Side-chain replacements in a minibinder against an SRPBCC domain protein

The binder covers a surface made of loops, strands and a stretch of helix on an SRPBCC domain-containing protein from Pseudomonadota. The minibinder itself has 77 residues. All structures and binding outcomes here are computer predictions from a modelled interface, not measurements.

Target sequence: MSDQTDPDSEIRREGRREHTADHVADQAPSLTIRRRLRASAAQVWAAWTQPEQLMRWMQPLGNTCVHAEADVRVGGRFRVVMHAPDGEVHDVSGRYLEVVPEQKLAFTWAWHTTPQRESRVTVRLHAEGEATLLTLTHERFFDEAARNSHHQGWTSALDLLAARFG

Starting binder: GEEEMAKMVVFMLMYPPGALKDPEKRERIARFLLENPEAARAAYERIKEMDPSEVVPEQKEEMLAFVKEVLEEIARR

The predicted pose of the binder on its target:
């Protein structure tokens, strides 16, 4: 079941007023988006793990992807640089936390301009015949505005990913 | 299409948070819209239709006022 502002999304958290360390992640905004893709898990995995493929679909909301790095191993670096139509540069990077080929990819996510605002992305792939169910969860947002902005960006990018597979 | 243009502009207006309070970001968006009047028009129509689950009312009003200002400038040229 999904939804916060979009049928494909969920709101997961109520705020808490207590001490923070162990509960910060539980109280932080998050999002979940699901897509059924007309592609095998191997094809979807390649689209997420090969820089030249990332550059073809990581172009949310009119952005152009001008650079991608994907050292796909635990501790390896992830980076995407996008140029917005108005000239804004969006430069995001992180490190891979989990790499289970064709099943699960998890990585940290922080924009160059706010490196202290680290969040976490998890992509899960489940093969369903010749199709793949992709579930993207993005957690530990600094605030709801960041979550809402990323929801719009991911929705657009995942629509482009899906369009690659027709 | 017009819907994709509208979504693109809405994102520029909303991201990063506080975009319309940053004079340099406002200027970049305004330049883009002046050069792309169809995008400005499509965005205005989309923002009018956004409900509170998509944007808080105060931000919606700010976005509408900004785009309307640009559309008025387009009309003067």
């Amino acid at each position: 079941m999904s939804d916060q502002t979009d049928p494909d999304s969920e709101i997961r958290r109520e705020g808490r007023r207590e001490h923070t360390a162990d509960h910060v992640a539980d109280q932080a905004p998050s999002l979940t988006i699901r897509r059924r893709l007309r592609a095998s898990a191997a094809q979807v995995w390649a689209a997420w793990t090969q820089p030249e493929q990332l550059m073809r679909w990581m172009q949310p909301l009119g952005n152009t992807c001008v650079h991608a790095e994907a050292d796909v191993r635990v501790g390896g670096r992830f980076r995407v640089v996008m140029h917005a139509p108005d000239g804004e540069v969006h430069d995001v990077s992180g490190r891979y936390l989990e790499v289970v080929p064709e099943q699960k990819l998890a990585f940290t996510w922080a924009w160059h301009t706010t490196p202290q605002r680290e969040s976490r992305v998890t992509v899960r792939l489940h093969a369903e015949g010749e199709a793949t169910l992709l579930t993207l969860t993005h957690e530990r947002f600094f605030d709801e505005a960041a979550r809402n902005s990323h929801h719009q960006g991911w929705t657009s990018a995942l629509d482009l990913l899906a369009a690659r597979f027709g | 299409g017009e819907e994709e243009m509208a979504k693109m502009v809405v994102f520029m207006l909303m991201y990063p948070p506080g975009a319309l309070k940053d004079p340099e970001k406002r200027e970049r968006i305004a330049r883009f819209l002046l050069e792309n009047p169809e995008a400005a028009r499509a965005a205005y129509e989309r923002i009018k239709e956004m409900d509170p689950s998509e944007v808080v009312p105060e931000q919606k009003e700010e976005m509408l006022a900004f785009v309307k200002e640009v559309l008025e400038e387009i009309a003067r040229r």

Each mutant is built on, and compared with, the best design so far, called the reference. The starting binder is the first reference.

Problem: What happens when K25N and R28L are made together in the binder's second helix?

Solution: Predicted affinity falls sharply. In the reference, binder Lys25 forms salt bridges with target Asp86 and Glu88, while binder Arg28 lies against Asp86 and pairs with Glu88. The mutant cannot be placed reliably on the target. Losing two positive charges opposite this acidic patch is a likely cause, though the pair does not separate their effects.

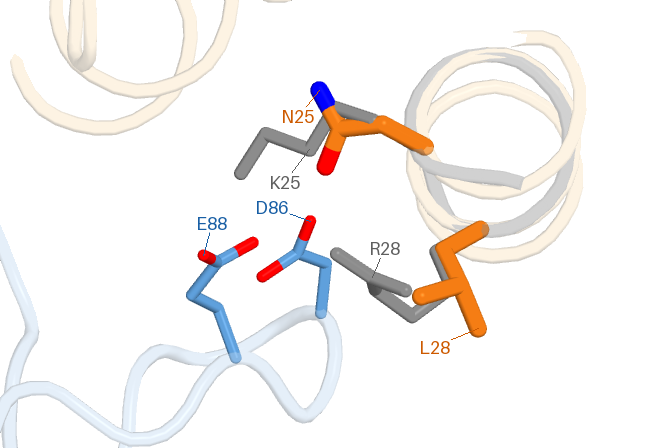
K25N and R28L laid onto the reference pose near target Asp86 and Glu88, with old side chains gray, new ones orange and target residues blue. These views use one predicted model apiece and draw its polar contacts as dashes; only those that persist from model to model count as bonds in the text.

Problem: How does R28K fare alone?

Solution: It is predicted to weaken binding greatly. Lysine keeps the charge that faces target Asp86 and Glu88, yet no dependable binding geometry emerges. This suggests that the site needs arginine's longer reach or its flat guanidinium group, which can donate hydrogen bonds across a carboxylate.

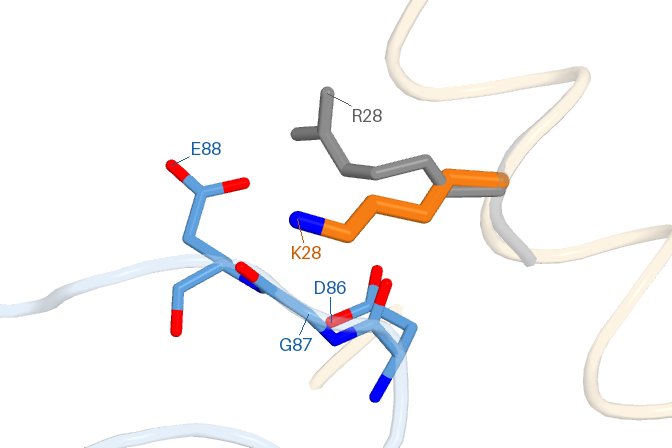
R28K laid onto the reference pose, with target Asp86, Gly87 and Glu88.

Problem: What follows from F11L in the first helix with I29H in the second?

Solution: Modelled affinity drops steeply. Binder Phe11 rests against target Leu61 and Ser149, whereas binder Ile29 only grazes target Asp86. Leucine may fill the ring's space poorly, and histidine puts a polar ring in place of a hydrophobic side chain. The mutant's placement is uncertain, and either replacement could be responsible.

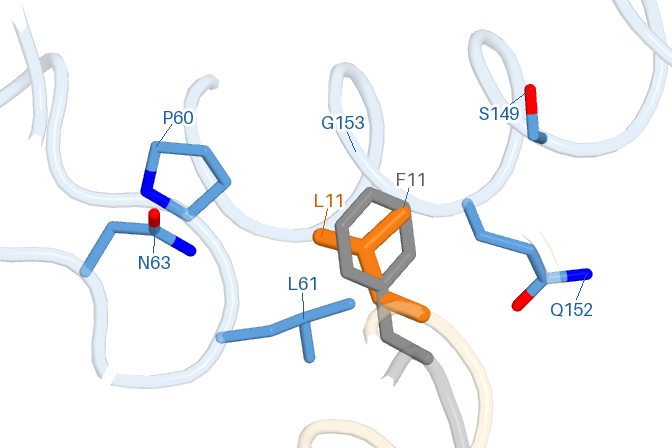
F11L with target Pro60, Leu61, Asn63, Ser149, Gln152 and Gly153.

Problem: What does F32Q do in the second helix?

Solution: A large loss of affinity is predicted. Binder Phe32 lies against target Pro85, and aromatic faces generally pair well with proline rings. A flexible, polar glutamine probably cannot supply that surface, although the mutant yields no trustworthy complex to inspect.

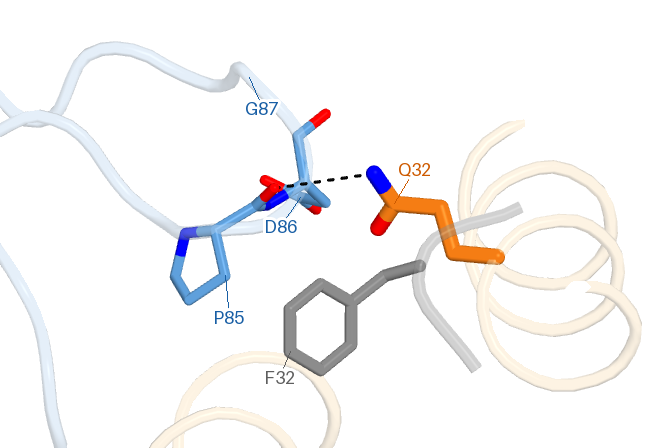
F32Q with target Pro85, Asp86 and Gly87.

Problem: K7Q changes the first helix and P16I the loop after it. What is the result?

Solution: Binding is predicted to weaken severely. The old contacts do not explain this, since binder Lys7 only brushes target Leu61 and binder Pro16 hardly reaches target Glu88, and the new ones cannot be assigned. One possibility is that proline's rigidity positions neighbouring Tyr15, which touches target His90 and hydrogen-bonds to target Trp111.

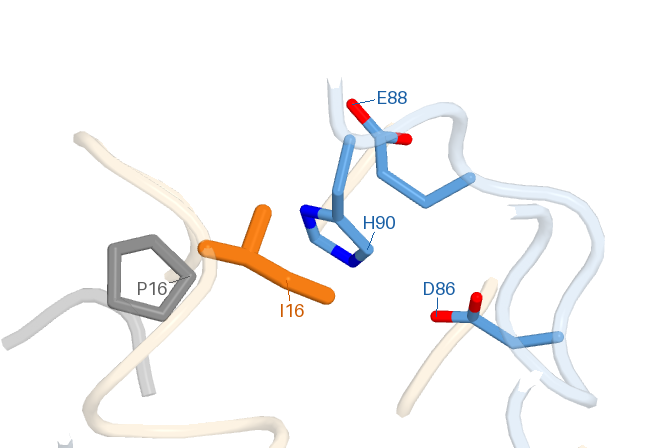
P16I with target Asp86, Glu88 and His90.

Problem: How does the binder respond to F11G plus F32G?

Solution: Its computed affinity falls far below the reference's. Glycine leaves no side chain to cover target Leu61 and Ser149 at one site or Pro85 at the other, and no clear bound arrangement remains. Its flexibility may also loosen both binder helices.

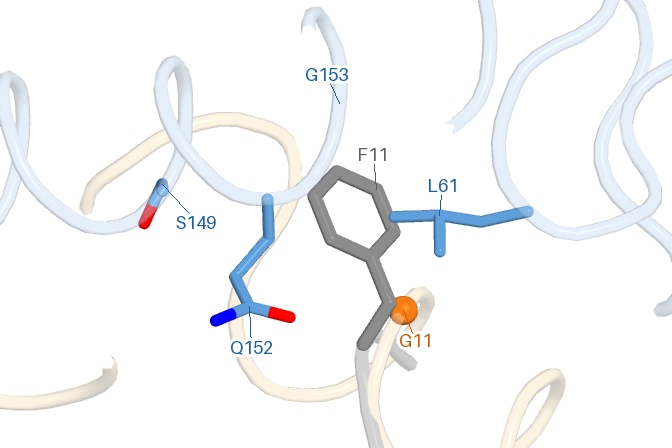
F11G with target Leu61, Ser149, Gln152 and Gly153.

Problem: K21E reverses a charge in a binder loop. What is its effect?

Solution: Predicted affinity is essentially unchanged, so the replacement is not kept. Neither lysine nor glutamate makes a lasting contact with the target here, which probably explains the tolerance.

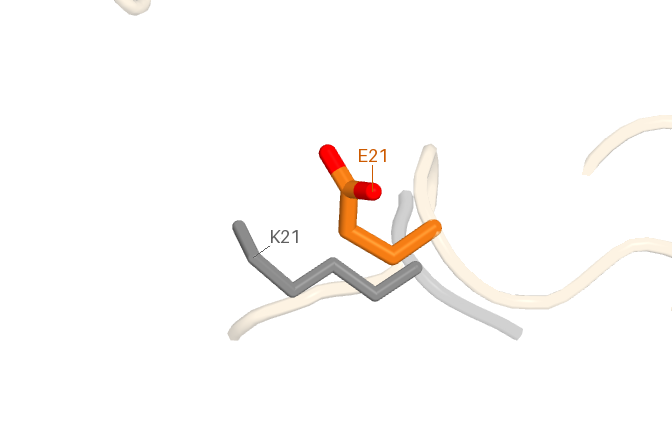
K21E, with no target residue near enough to draw.

Problem: What comes of combining F11L with F32V?

Solution: The pair is predicted to weaken binding substantially. Both positions stay hydrophobic, but the rings that meet target Leu61, Ser149 and Pro85 are gone, and the mutant has no well-defined fit. Size and shape appear to matter beyond hydrophobicity at one or both sites.

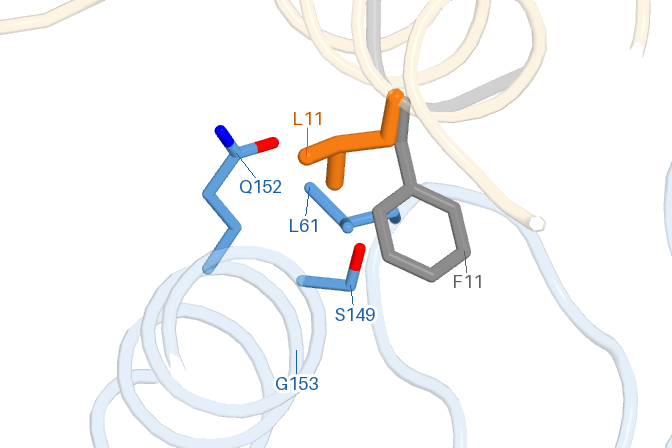
F11L laid onto the reference pose, with target Leu61, Ser149, Gln152 and Gly153.

Problem: How do F11Y and M14F, both in the first helix, compare with the reference?

Solution: Predicted affinity falls, and the starting binder remains the reference. Tyrosine adds a hydroxyl to the ring beside target Leu61, while a rigid phenylalanine replaces a methionine that skims target Ser149 and Gln152. A buried polar group or crowding could be at fault, but the modelled complex is too uncertain to tell.

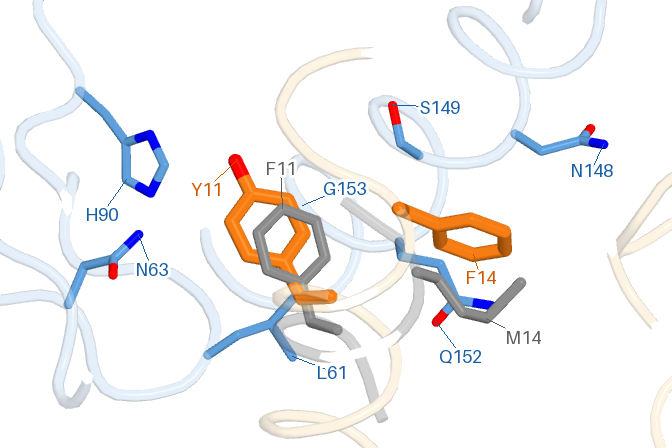
F11Y and M14F with target Leu61, Asn63, His90, Asn148, Ser149, Gln152 and Gly153.

Problem: What does K25R do in the second helix?

Solution: It is predicted to strengthen binding greatly, and this mutant becomes the reference. The lysine forms salt bridges with target Asp86 and Glu88, whereas the arginine bridges to Asp86 and lies against both residues. Elsewhere, binder Phe11 gains contact with target Gly153, and binder Met14 with target Asn148 and Ser149. Arginine's broader end may fit the acidic patch more closely and help seat the first helix.

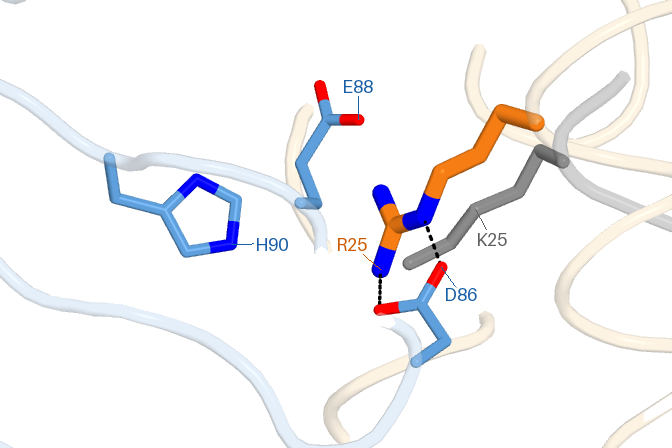
K25R with target Asp86, Glu88 and His90.

Problem: What is the outcome of V10A in the first helix with P17A in the following loop?

Solution: Predicted affinity rises, and both replacements enter the reference. Binder Val10 lightly touches target Gln152 and binder Pro17 rests on target Ala145, while neither alanine holds a steady contact. A backbone hydrogen bond appears between binder Glu54 and target Gln152. The smaller residues may let the binder settle differently, but neither can be credited alone.

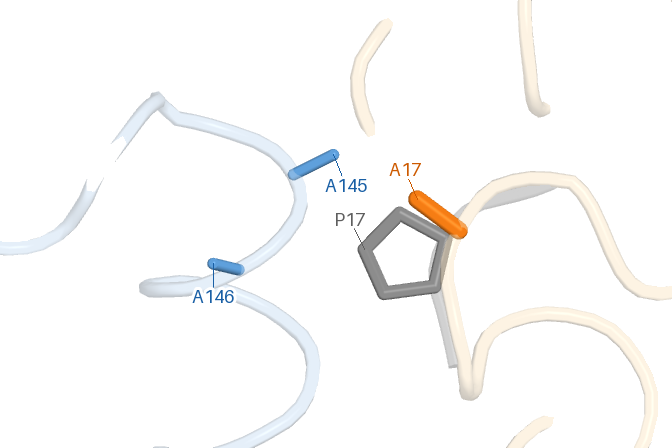
P17A with target Ala145 and Ala146.

Problem: A10V restores the valine, and I29L alters the second helix. What happens?

Solution: Computed affinity holds about level, and the reference stands. Binder Leu29 sits against target Asp86, as Ile29 now does in the reference, and binder Val10 just reaches target Gln152. Binder Phe32 adds a contact with Asp86. These modest changes seem either unimportant or mutually offsetting.

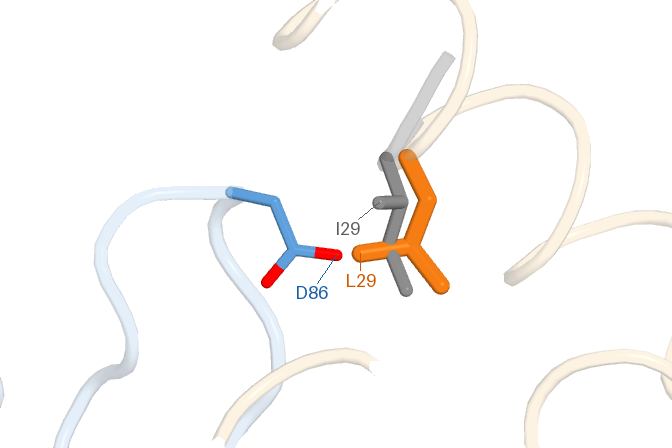
I29L with target Asp86.

Problem: What if A10V is paired with M8I, also in the first helix?

Solution: Binding is predicted to strengthen, making this mutant the reference. Binder Ile8 keeps methionine's contacts with target Leu61 and Gly62 but gives up Pro85, and binder Val10 grazes target Gln152. Binder Phe11 now meets Gln152 too, while binder Pro16 lies against target Trp111 and forms a backbone hydrogen bond with target Ser149.

In exchange, binder Met14 and Arg25 lose their packing against target Ser149 and Asp86 respectively, and binder Glu54 loses its hydrogen bond. Because A10V brings no gain alongside I29L, the compact, branched isoleucine is the likelier contributor, although it is not tested alone.

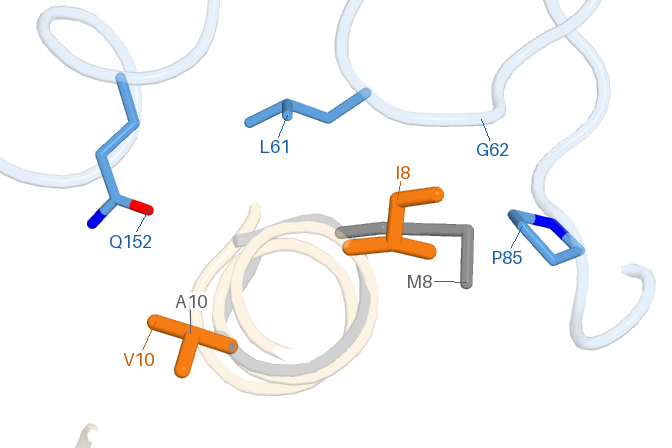
M8I and A10V with target Leu61, Gly62, Pro85 and Gln152.

Problem: How does a mutant carrying I8M and F11Y perform?

Solution: Its predicted affinity falls, and neither replacement is kept. Binder Met8 regains target Pro85, while binder Tyr11 retains target Pro60, Leu61 and Gly153 but loses Gln152. Binder Pro16 loses its contacts with target Trp111 and Ser149, and binder Tyr15 trades packing against target His150 for a hydrogen bond to Trp111. Binder Met14 and Arg25 recover their earlier packing. Much of this undoes the previous rearrangement, so the methionine may matter as much as the hydroxyl.

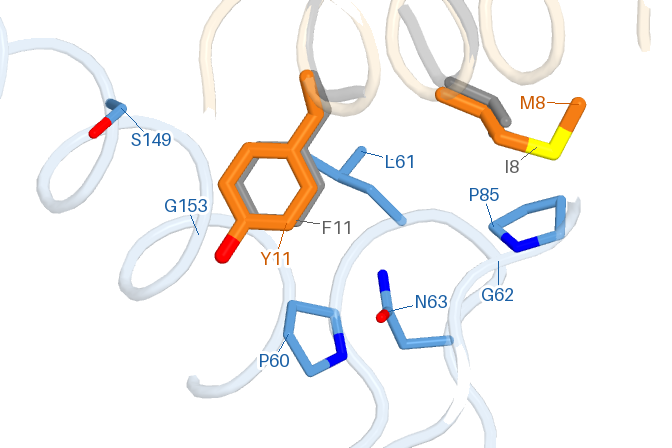
I8M and F11Y with target Pro60, Leu61, Gly62, Asn63, Pro85, Ser149 and Gly153.

Problem: What does S53H do in a later binder loop?

Solution: Predicted binding stays about the same, and serine is retained. Both side chains only skirt target Asn148, suggesting a peripheral position with room for a ring but little to gain from one.

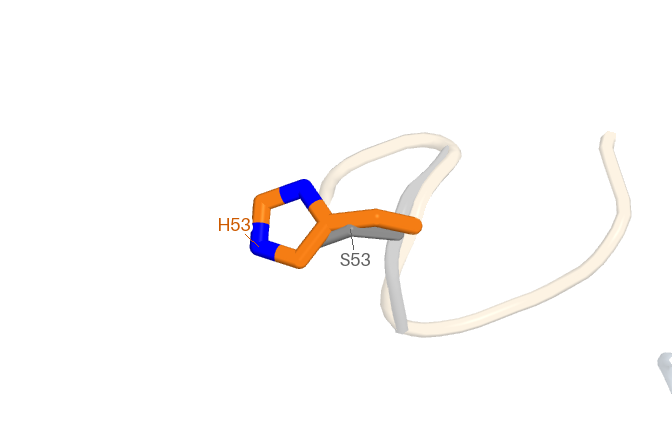
S53H, with no target residue near enough to draw.

The best design overall carries M8I, P17A and K25R, with position 10 back at valine. It has a confidently modelled interface and is predicted to bind far more strongly than the starting binder.

Final binder: GEEEMAKIVVFMLMYPAGALKDPERRERIARFLLENPEAARAAYERIKEMDPSEVVPEQKEEMLAFVKEVLEEIARR

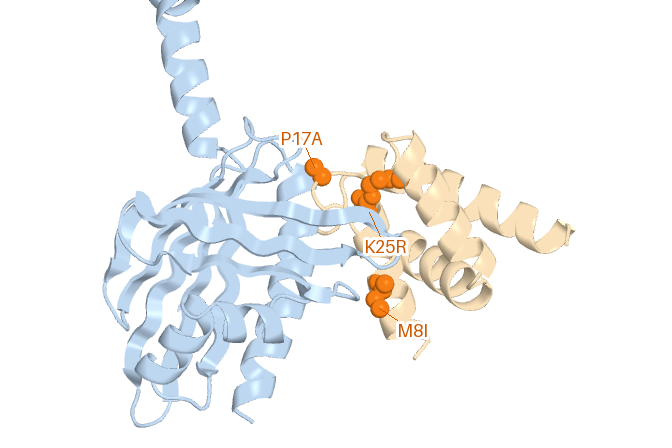
The whole final complex, with the target pale blue, the binder pale orange and the M8I, P17A and K25R side chains as orange spheres.

Against this target, the predictions favor arginine over lysine at binder positions 25 and 28, facing target Asp86 and Glu88. They also favor phenylalanine at binder position 32, against target Pro85, and at position 11, between target Leu61 and Gly153, though position 11 is only ever changed in pairs. With the same caution, they favor binder Ile8 beside target Leu61 and Gly62, binder Pro16 against target Trp111, and a small binder Ala17, which touches target Ala146 in the final complex. Binder Met12 and Tyr15 add hydrophobic and aromatic contact but are never varied.

The changes to avoid are removing positive charge opposite the acidic patch, trading the two phenylalanines for smaller or more polar side chains, and probably replacing binder Pro16. Binder positions 21 and 53, which have little or no contact with the target, appear to offer more freedom.